Minibinder variants against a PA2169 family four-helix-bundle protein

The target was a four-helix-bundle protein of the PA2169 family, from Cytophagales. Its site was a long, mostly helical surface, with exposed aromatic and aliphatic side chains bordered by charged ones. An 84-residue minibinder laid its first helix along this surface, while its second helix covered part of one end.

Target sequence: MKNTMEKAQSVLKRLIKLHYDRIEGYERAKDDTTDADLLALFSFYAQQSRQFRADLNAEIVKYGGELPSDNTFLGDIHKAWMDLKAAVTGKDRETVLSSCEFGEQTIVGSYEDALKFDDDDVRIPDALYAVLTNQLEELRAAKNRIAVLHAHAD

Starting binder sequence: HLQPLTPEEDKKVRAMAKNLDKIFLQYVLTYNRAENFDIVNGDDDNEDHKAIGQALKDKAEAFLEEFLYNFAPFVKYFIPARHR

A model of the two together, with the target as the first chain:
């Protein structure tokens, strides 16, 4: 398959950057709550992304790619939007969880797209597919947990 | 904290924020899907792939325009001056 290594690098780079966003998002969310359950959960999810980012960094090296050092541009916009919401509506439990749910929907959707666009002549390597599938399963669980908490706070 | 809003204004601004969240999420998801589609299929001569990629980009742009349109009324609730 032509360009398999190049596609793997590009997919990995984008997902690594989303984990930079997710880590920052949960660390900022911890600053926006005093709820002990949320502080513990947000710390856990930030650390989950640090581990997943490390796993993806190991994969991108296999394909000769450069390690990303930055978050995404859209992550910067999301950060600004979160700040504007908090300035107007306050830092209540519902608002914090809404912003976390947005982030979870974003990264889950991006993993799903990466795994579904392997349509015809070009596939991501099987080993990488397995890594991403395992990470997606855990990210879906995180998204569902946040969604339940948000629904109860709404 | 800093909430100089009446109860009625607070309810309105929270509804506006939820609507903006929805639009922004659609923008981000569609933008990311368009970008990933181009990564996987961007060098393909397939006419269907080119049309799909363009449709995704057009849809993302429409969501961004919708966000900006709805963001303008929200700005008046943003506490000014001190956020420079």
């Amino acid at each position: 398959m032509k360009n398999t290594m190049e596609k793997a690098q590009s997919v990995l780079k984008r997902l690594i950057k989303l984990h930079y966003d997710r880590i920052e998002g949960y660390e900022r969310a911890k600053d926006d709550t005093t709820d002990a359950d949320l502080l513990a959960l947000f710390s856990f999810y930030a650390q989950q992304s640090r581990q997943f980012r490390a796993d993806l960094n190991a994969e991108i090296v296999k394909y000769g790619g450069e390690l990303p050092s930055d978050n995404t541009f859209l992550g910067d916009i999301h950060k600004a939007w979160m700040d504007l919401k908090a300035a107007v509506t306050g830092k209540d439990r519902e608002t914090v969880l809404s912003s976390c749910e947005f982030g979870e929907q974003t990264i889950v959707g991006s993993y799903e797209d990466a795994l579904k666009f392997d349509d015809d002549d070009v596939r991501i390597p099987d080993a990488l597919y397995a890594v991403l599938t395992n990470q997606l399963e855990e990210l879906r669980a995180a998204k569902n947990r946040i969604a339940v908490l948000h629904a109860h706070a709404d | 904290h800093l909430q100089p809003l009446t109860p009625e204004e607070d309810k309105k601004v929270r509804a506006m924020a939820k609507n903006l969240d929805k639009i922004f999420l659609q923008y981000v998801l569609t933008y990311n899907r368009a970008e990933n589609f181009d990564i996987v299929n961007g060098d393909d001569d397939n006419e269907d792939h080119k049309a799909i990629g363009q449709a995704l980009k057009d849809k993302a742009e429409a969501f961004l325009e919708e966000f900006l349109y709805n963001f303008a009324p929200f700005v008046k609730y943003f506490i000014p001056a001190r956020h420079r």

All structures and binding effects described here were predicted by computation, and none was measured in a laboratory. Each design was made from the best design so far and compared with it.

1. With F74I, in the binder's second helix, the modelled interface deteriorated. The phenylalanine had rested against target W81 and V88, whereas the isoleucine could not be placed with confidence. A shorter, branched side chain may have been unable to span that hydrophobic patch, although the uncertain structure left this a guess.

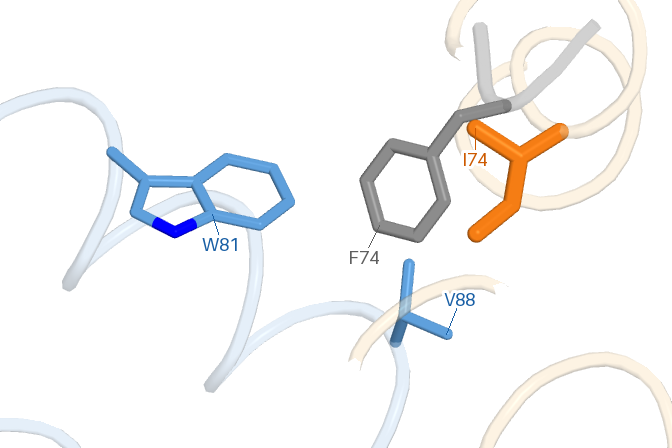
F74I beside target W81 and V88, with the old side chain in gray, the new one in orange and target residues in blue. Dashes in these pictures mark polar contacts in a single prediction; the text follows the consensus of the predictions, so the two can differ.

2. F78Y, a turn further along the same helix, left the modelled interface about as it was. The phenylalanine had touched target L84 and V88, and the tyrosine kept only V88. Binder D21 also lost its hydrogen bond to target S98. The added hydroxyl seemed tolerable at this edge of the patch, but it was not kept.

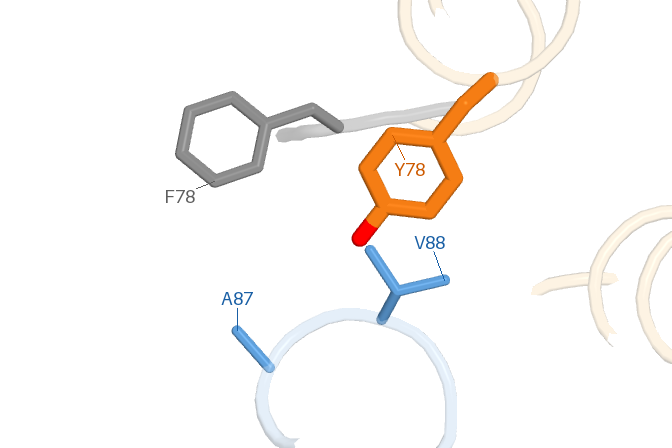
F78Y near target A87 and V88, with the old binder superimposed on the new pose.

3. The mutation L2M, in the binder's N-terminal loop, made no appreciable difference to the modelled interface. Leucine had only grazed target A87 and V88, and methionine found no lasting partner. Hydrogen bonds shifted at the far end of the site, including the loss of one from binder N32 to target S110, without net effect.

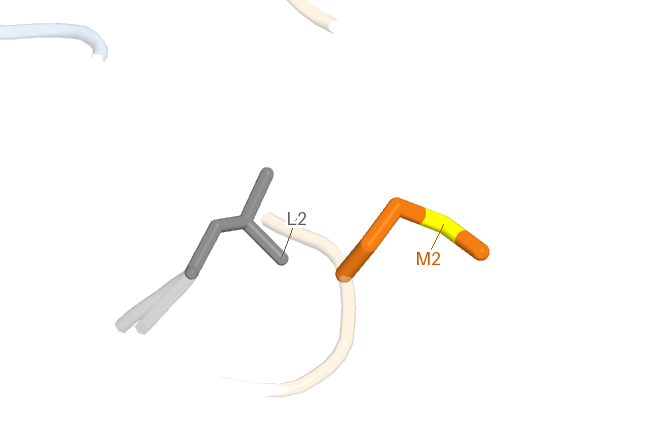
L2M, with the old binder overlaid on the new pose and no target residue near enough to draw.

4. After Q3N, the modelled interface was essentially unchanged. Neither glutamine nor the shorter asparagine engaged the target steadily from this loop position, so shortening the amide side chain presumably had little to disturb.

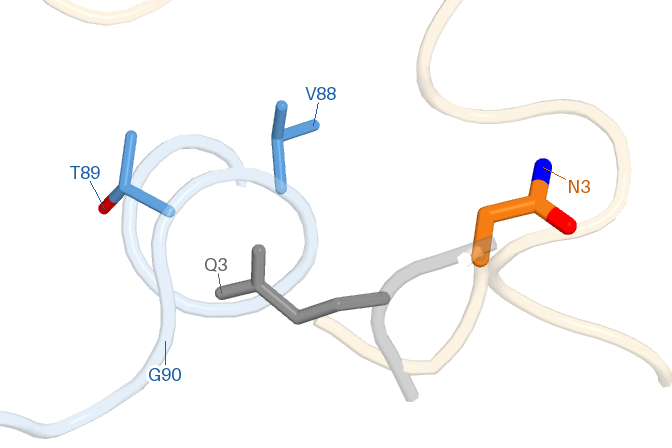
Q3N shown with target V88, T89 and G90.

5. L2I neither improved nor weakened the modelled interface. Like methionine, isoleucine gave up leucine's faint contact with target A87 and V88. Taken together, the loop mutations suggested that this part of the binder contributed little.

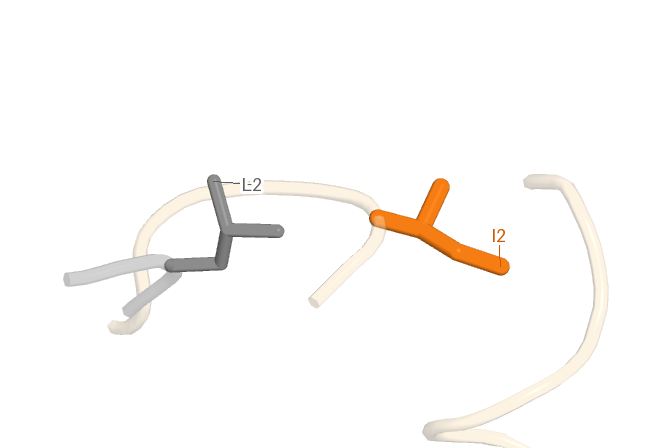
L2I, with the old binder superimposed on the new pose and no target residue within drawing range.

6. With R14K, in the binder's first helix, the modelled interface held about level. Arginine had lain against target T89, donated a hydrogen bond to its backbone and formed a salt bridge with target D92. Lysine kept the positive charge and still touched T89, but made neither polar interaction. Those losses carried no evident cost in this background, and the starting sequence remained the best design so far.

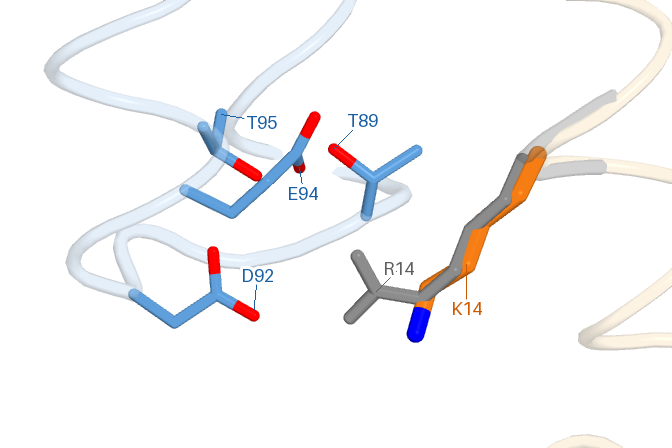
Binder R14K among target T89, D92, E94 and T95.

7. V40F and N41Y were introduced together at the end of the first helix, and the modelled interface improved. Binder F40 retained valine's backbone hydrogen bond to target K7 and its contact with F117, while reaching target V11, A114, D118 and I124 as well. Binder N41 had scarcely met target K7, whereas the tyrosine lay against target F117 and D119, hydrogen bonding to D119 and to the F117 backbone. The larger rings plausibly covered surface that had been left open, but this design could not apportion the credit. Both mutations were carried forward.

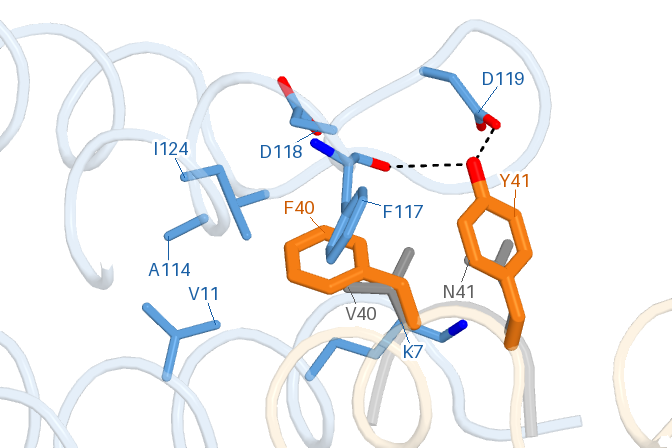
V40F and N41Y with target K7, V11, A114, F117, D118, D119 and I124.

8. F24L, in the middle of the first helix, improved the modelled interface. Phenylalanine had sat among target I77, H78, W81 and F102, and leucine kept all of these except H78. The gain therefore did not come from new partners at this position. A smaller, more adaptable hydrophobic side chain may simply have fitted better between the target's rings. L24 joined the best design so far.

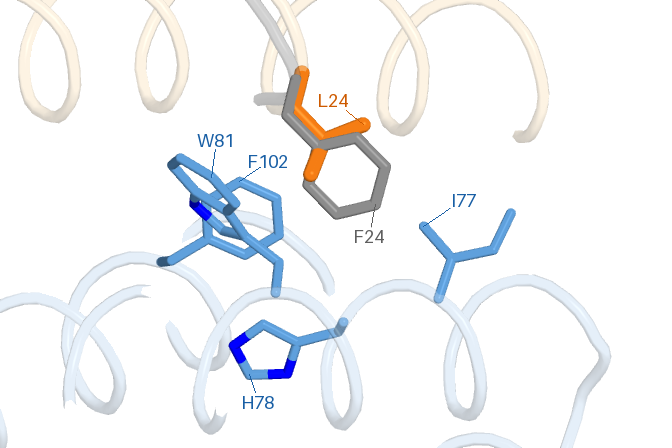
F24L among target I77, H78, W81 and F102.

9. Y41H had little effect on the modelled interface. In the best design so far, the tyrosine hydrogen bonded to target D119 and leaned on V122, while histidine only brushed target F117 and V122. The tyrosine's particular interactions thus appeared dispensable, at least with binder F40 present. With nothing gained, Y41 stayed.

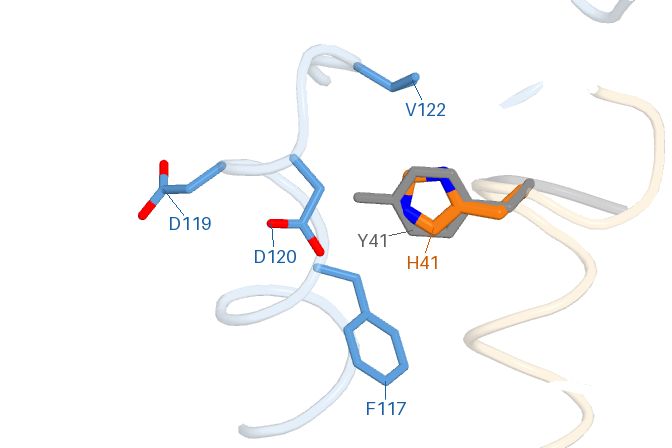
Y41H beside target F117, D119, D120 and V122.

10. When L20Y was made in the first helix, the modelled interface deteriorated. Both side chains lay against target W81, so the local contacts did not explain the result. A longer ring with a polar tip may have been awkward beside the tryptophan, and a distant hydrogen bond from binder N36 to target R14 also disappeared. Leucine was retained.

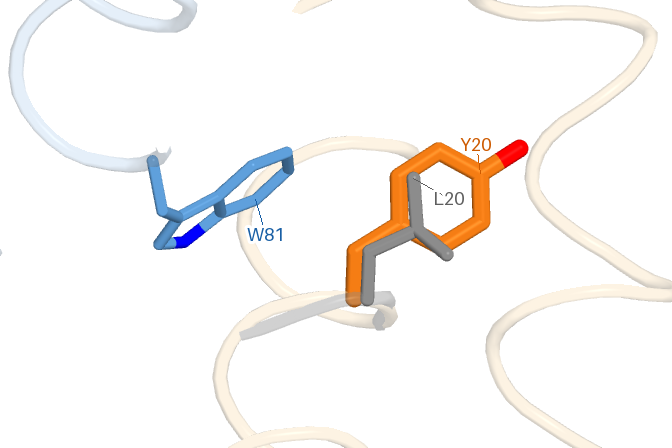
L20Y next to target W81.

11. The binder mutation R14E caused the modelled interface to deteriorate. Glutamate hardly reached target T89, and it lost both the hydrogen bond to that residue's backbone and the salt bridge to target D92. It also brought a negative charge toward the acidic target residues D92 and E94, which probably made it a poor match.

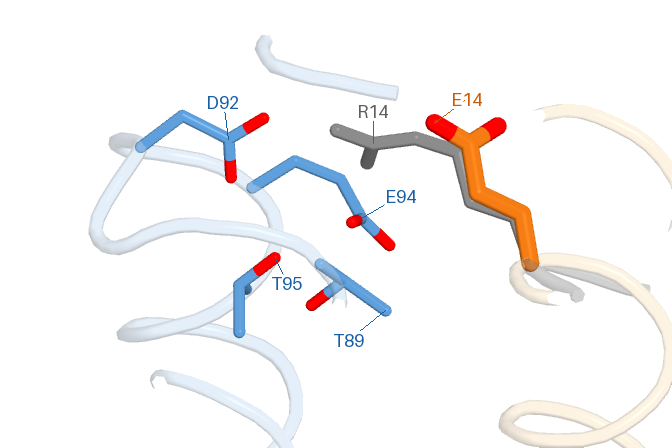
Binder R14E with target T89, D92, E94 and T95.

12. R14K was tried again, now in the binder carrying L24, F40 and Y41, and the modelled interface deteriorated. As in design 6, lysine touched target T89 without reproducing arginine's backbone hydrogen bond or its salt bridge to target D92. Here binder F67 also came away from target W81. Positive charge alone was apparently not always enough, although the local contacts did not show why the same exchange had been harmless earlier. Arginine stayed.

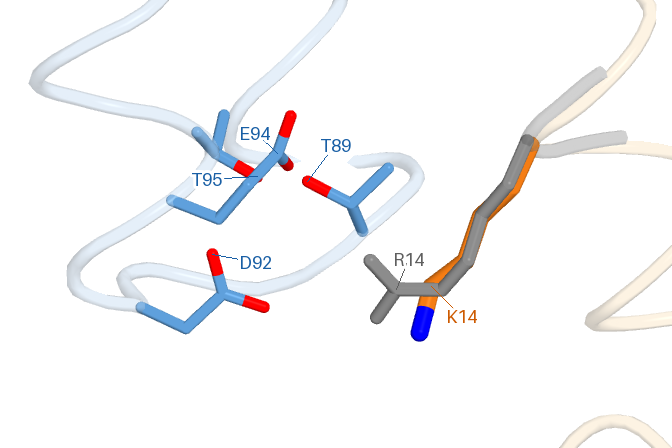
Binder R14K shown against target T89, D92, E94 and T95.

13. With A17L, in the first helix, the modelled interface improved. Alanine had only just reached target W81, whereas leucine settled against both W81 and V88. The longer side chain probably filled a hydrophobic gap between them. Binder V13 lost contact with target V88, and binder F74 with target W81, as though leucine had taken over some of their packing. The mutation was carried forward.

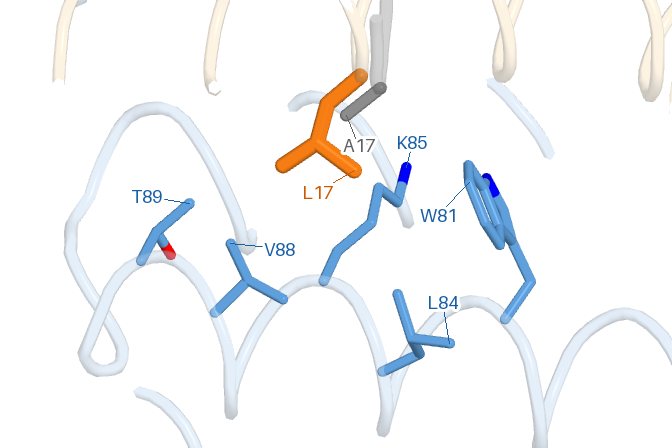
A17L among target W81, L84, K85, V88 and T89.

14. F67N, in the second helix, made the modelled interface deteriorate sharply. The phenylalanine had rested on target W81, and asparagine had no persistent contact with the target. Along the first helix, binder R14 lost a salt bridge to target E94, and contacts around target F102 and T106 were rearranged. Replacing a large ring with a small polar amide probably uncovered part of the tryptophan and may also have unsettled the binder's helices. F67 was kept.

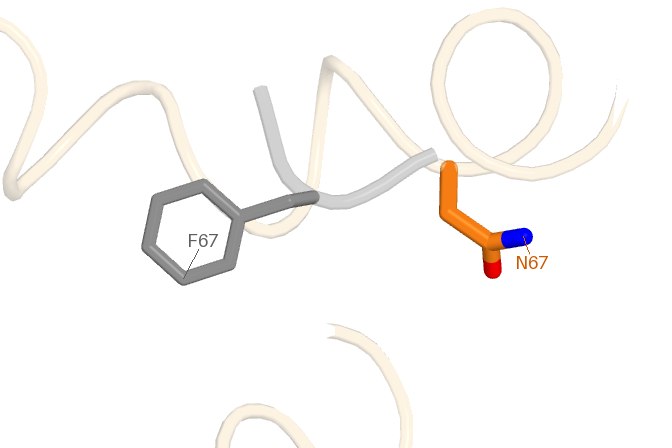
F67N, with the old binder overlaid on the new pose and no target residue close enough to show.

15. The modelled interface was much the same after F78I. Isoleucine touched target V88 just as phenylalanine had, and neighbouring binder F74 picked up target L84. Together with the earlier tyrosine, this suggested that binder position 78 accepted bulky side chains of quite different shapes. The best design so far kept F78.

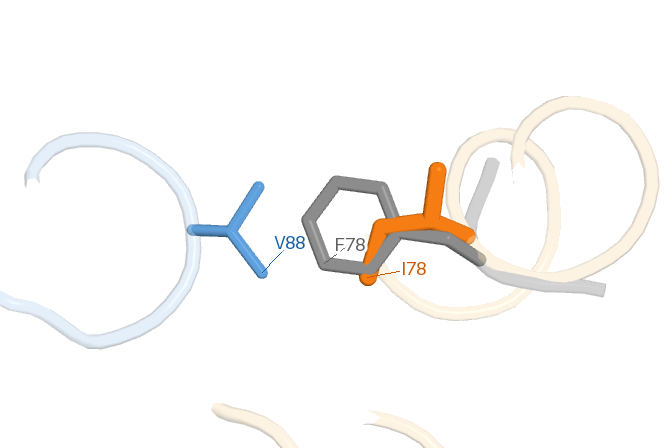
F78I beside target V88.

16. N36T, late in the first helix, improved the modelled interface. Threonine preserved asparagine's contacts with target D113 and F117 but gave up its hydrogen bond to target R14, which also lost a salt bridge with binder E35. Meanwhile, binder I39 gained contact with target K7 and R14. The compact, less polar threonine may have let this end of the helix seat more closely, outweighing the lost polar interactions. T36 was adopted.

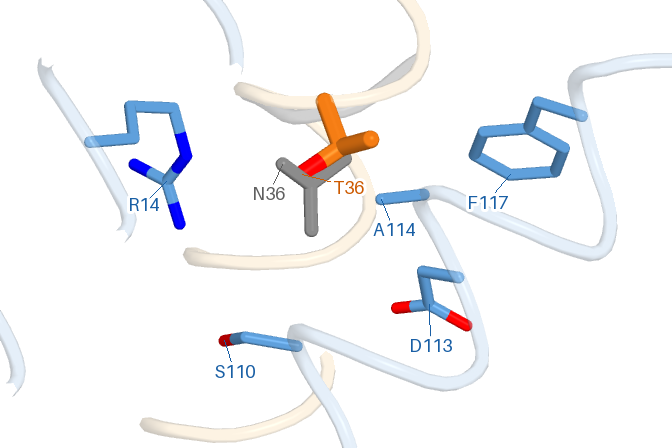
N36T with target R14, S110, D113, A114 and F117.

17. F40V, which restored the starting residue, left the modelled interface roughly unchanged. Valine kept the backbone hydrogen bond to target K7 and touched F117 and V122, but gave up target V11, A114, D118 and I124. A new salt bridge from binder D43 to target K7 may have compensated. The ring seemed unnecessary in this background, so the gain in design 7 still could not be assigned to either mutation alone. F40 remained in place.

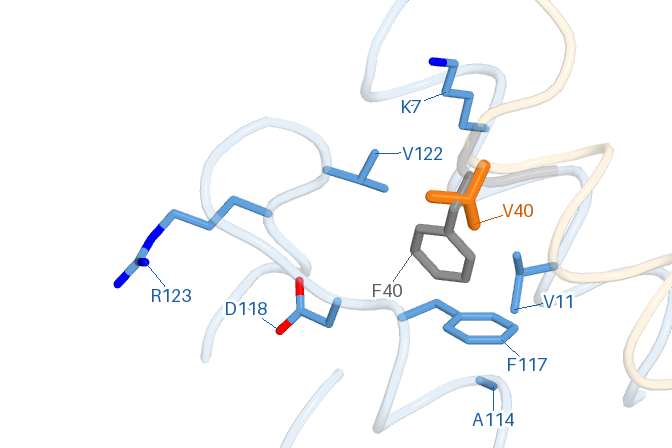
F40V among target K7, V11, A114, F117, D118, V122 and R123.

The best design overall was design 16, which carried A17L, F24L, N36T, V40F and N41Y. Its modelled interface was greatly improved over that of the start and was predicted with confidence.

Final binder sequence: HLQPLTPEEDKKVRAMLKNLDKILLQYVLTYNRAETFDIFYGDDDNEDHKAIGQALKDKAEAFLEEFLYNFAPFVKYFIPARHR

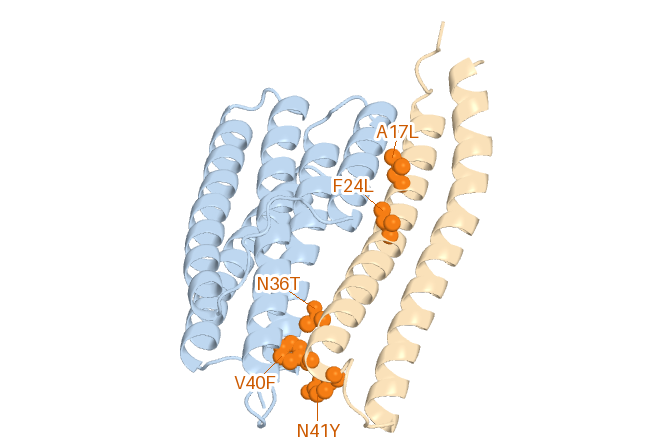
The final complex, with the target in pale blue, the binder in pale orange and side chains that differ from the start as orange spheres.

Above all, the predictions favored well-fitted hydrophobic cover for target W81 and the nearby I77, L84, V88 and F102. The binder supplied it with leucines at 17, 20 and 24 and phenylalanines at 67 and 74, alongside the untested F71. Size had to suit the position, since leucine did better than alanine at 17, tyrosine at 20 and phenylalanine at 24. Beside this patch, arginine was favored at binder position 14, where it met the backbone of target T89 and the acidic D92 and E94. Binder D21 added a hydrogen bond to target W81 and a salt bridge to K85, though it was never varied.

At the other end of the site, around target F117, the predictions favored threonine at binder position 36 and the aromatic pair at 40 and 41, although each ring could be replaced singly at little cost. Binder positions 2, 3 and 78 were indifferent to the mutations tried. The binder changes to avoid were a small polar residue at 67 most of all, then isoleucine at 74, tyrosine at 20 and glutamate at 14, where even lysine was an unreliable substitute for arginine.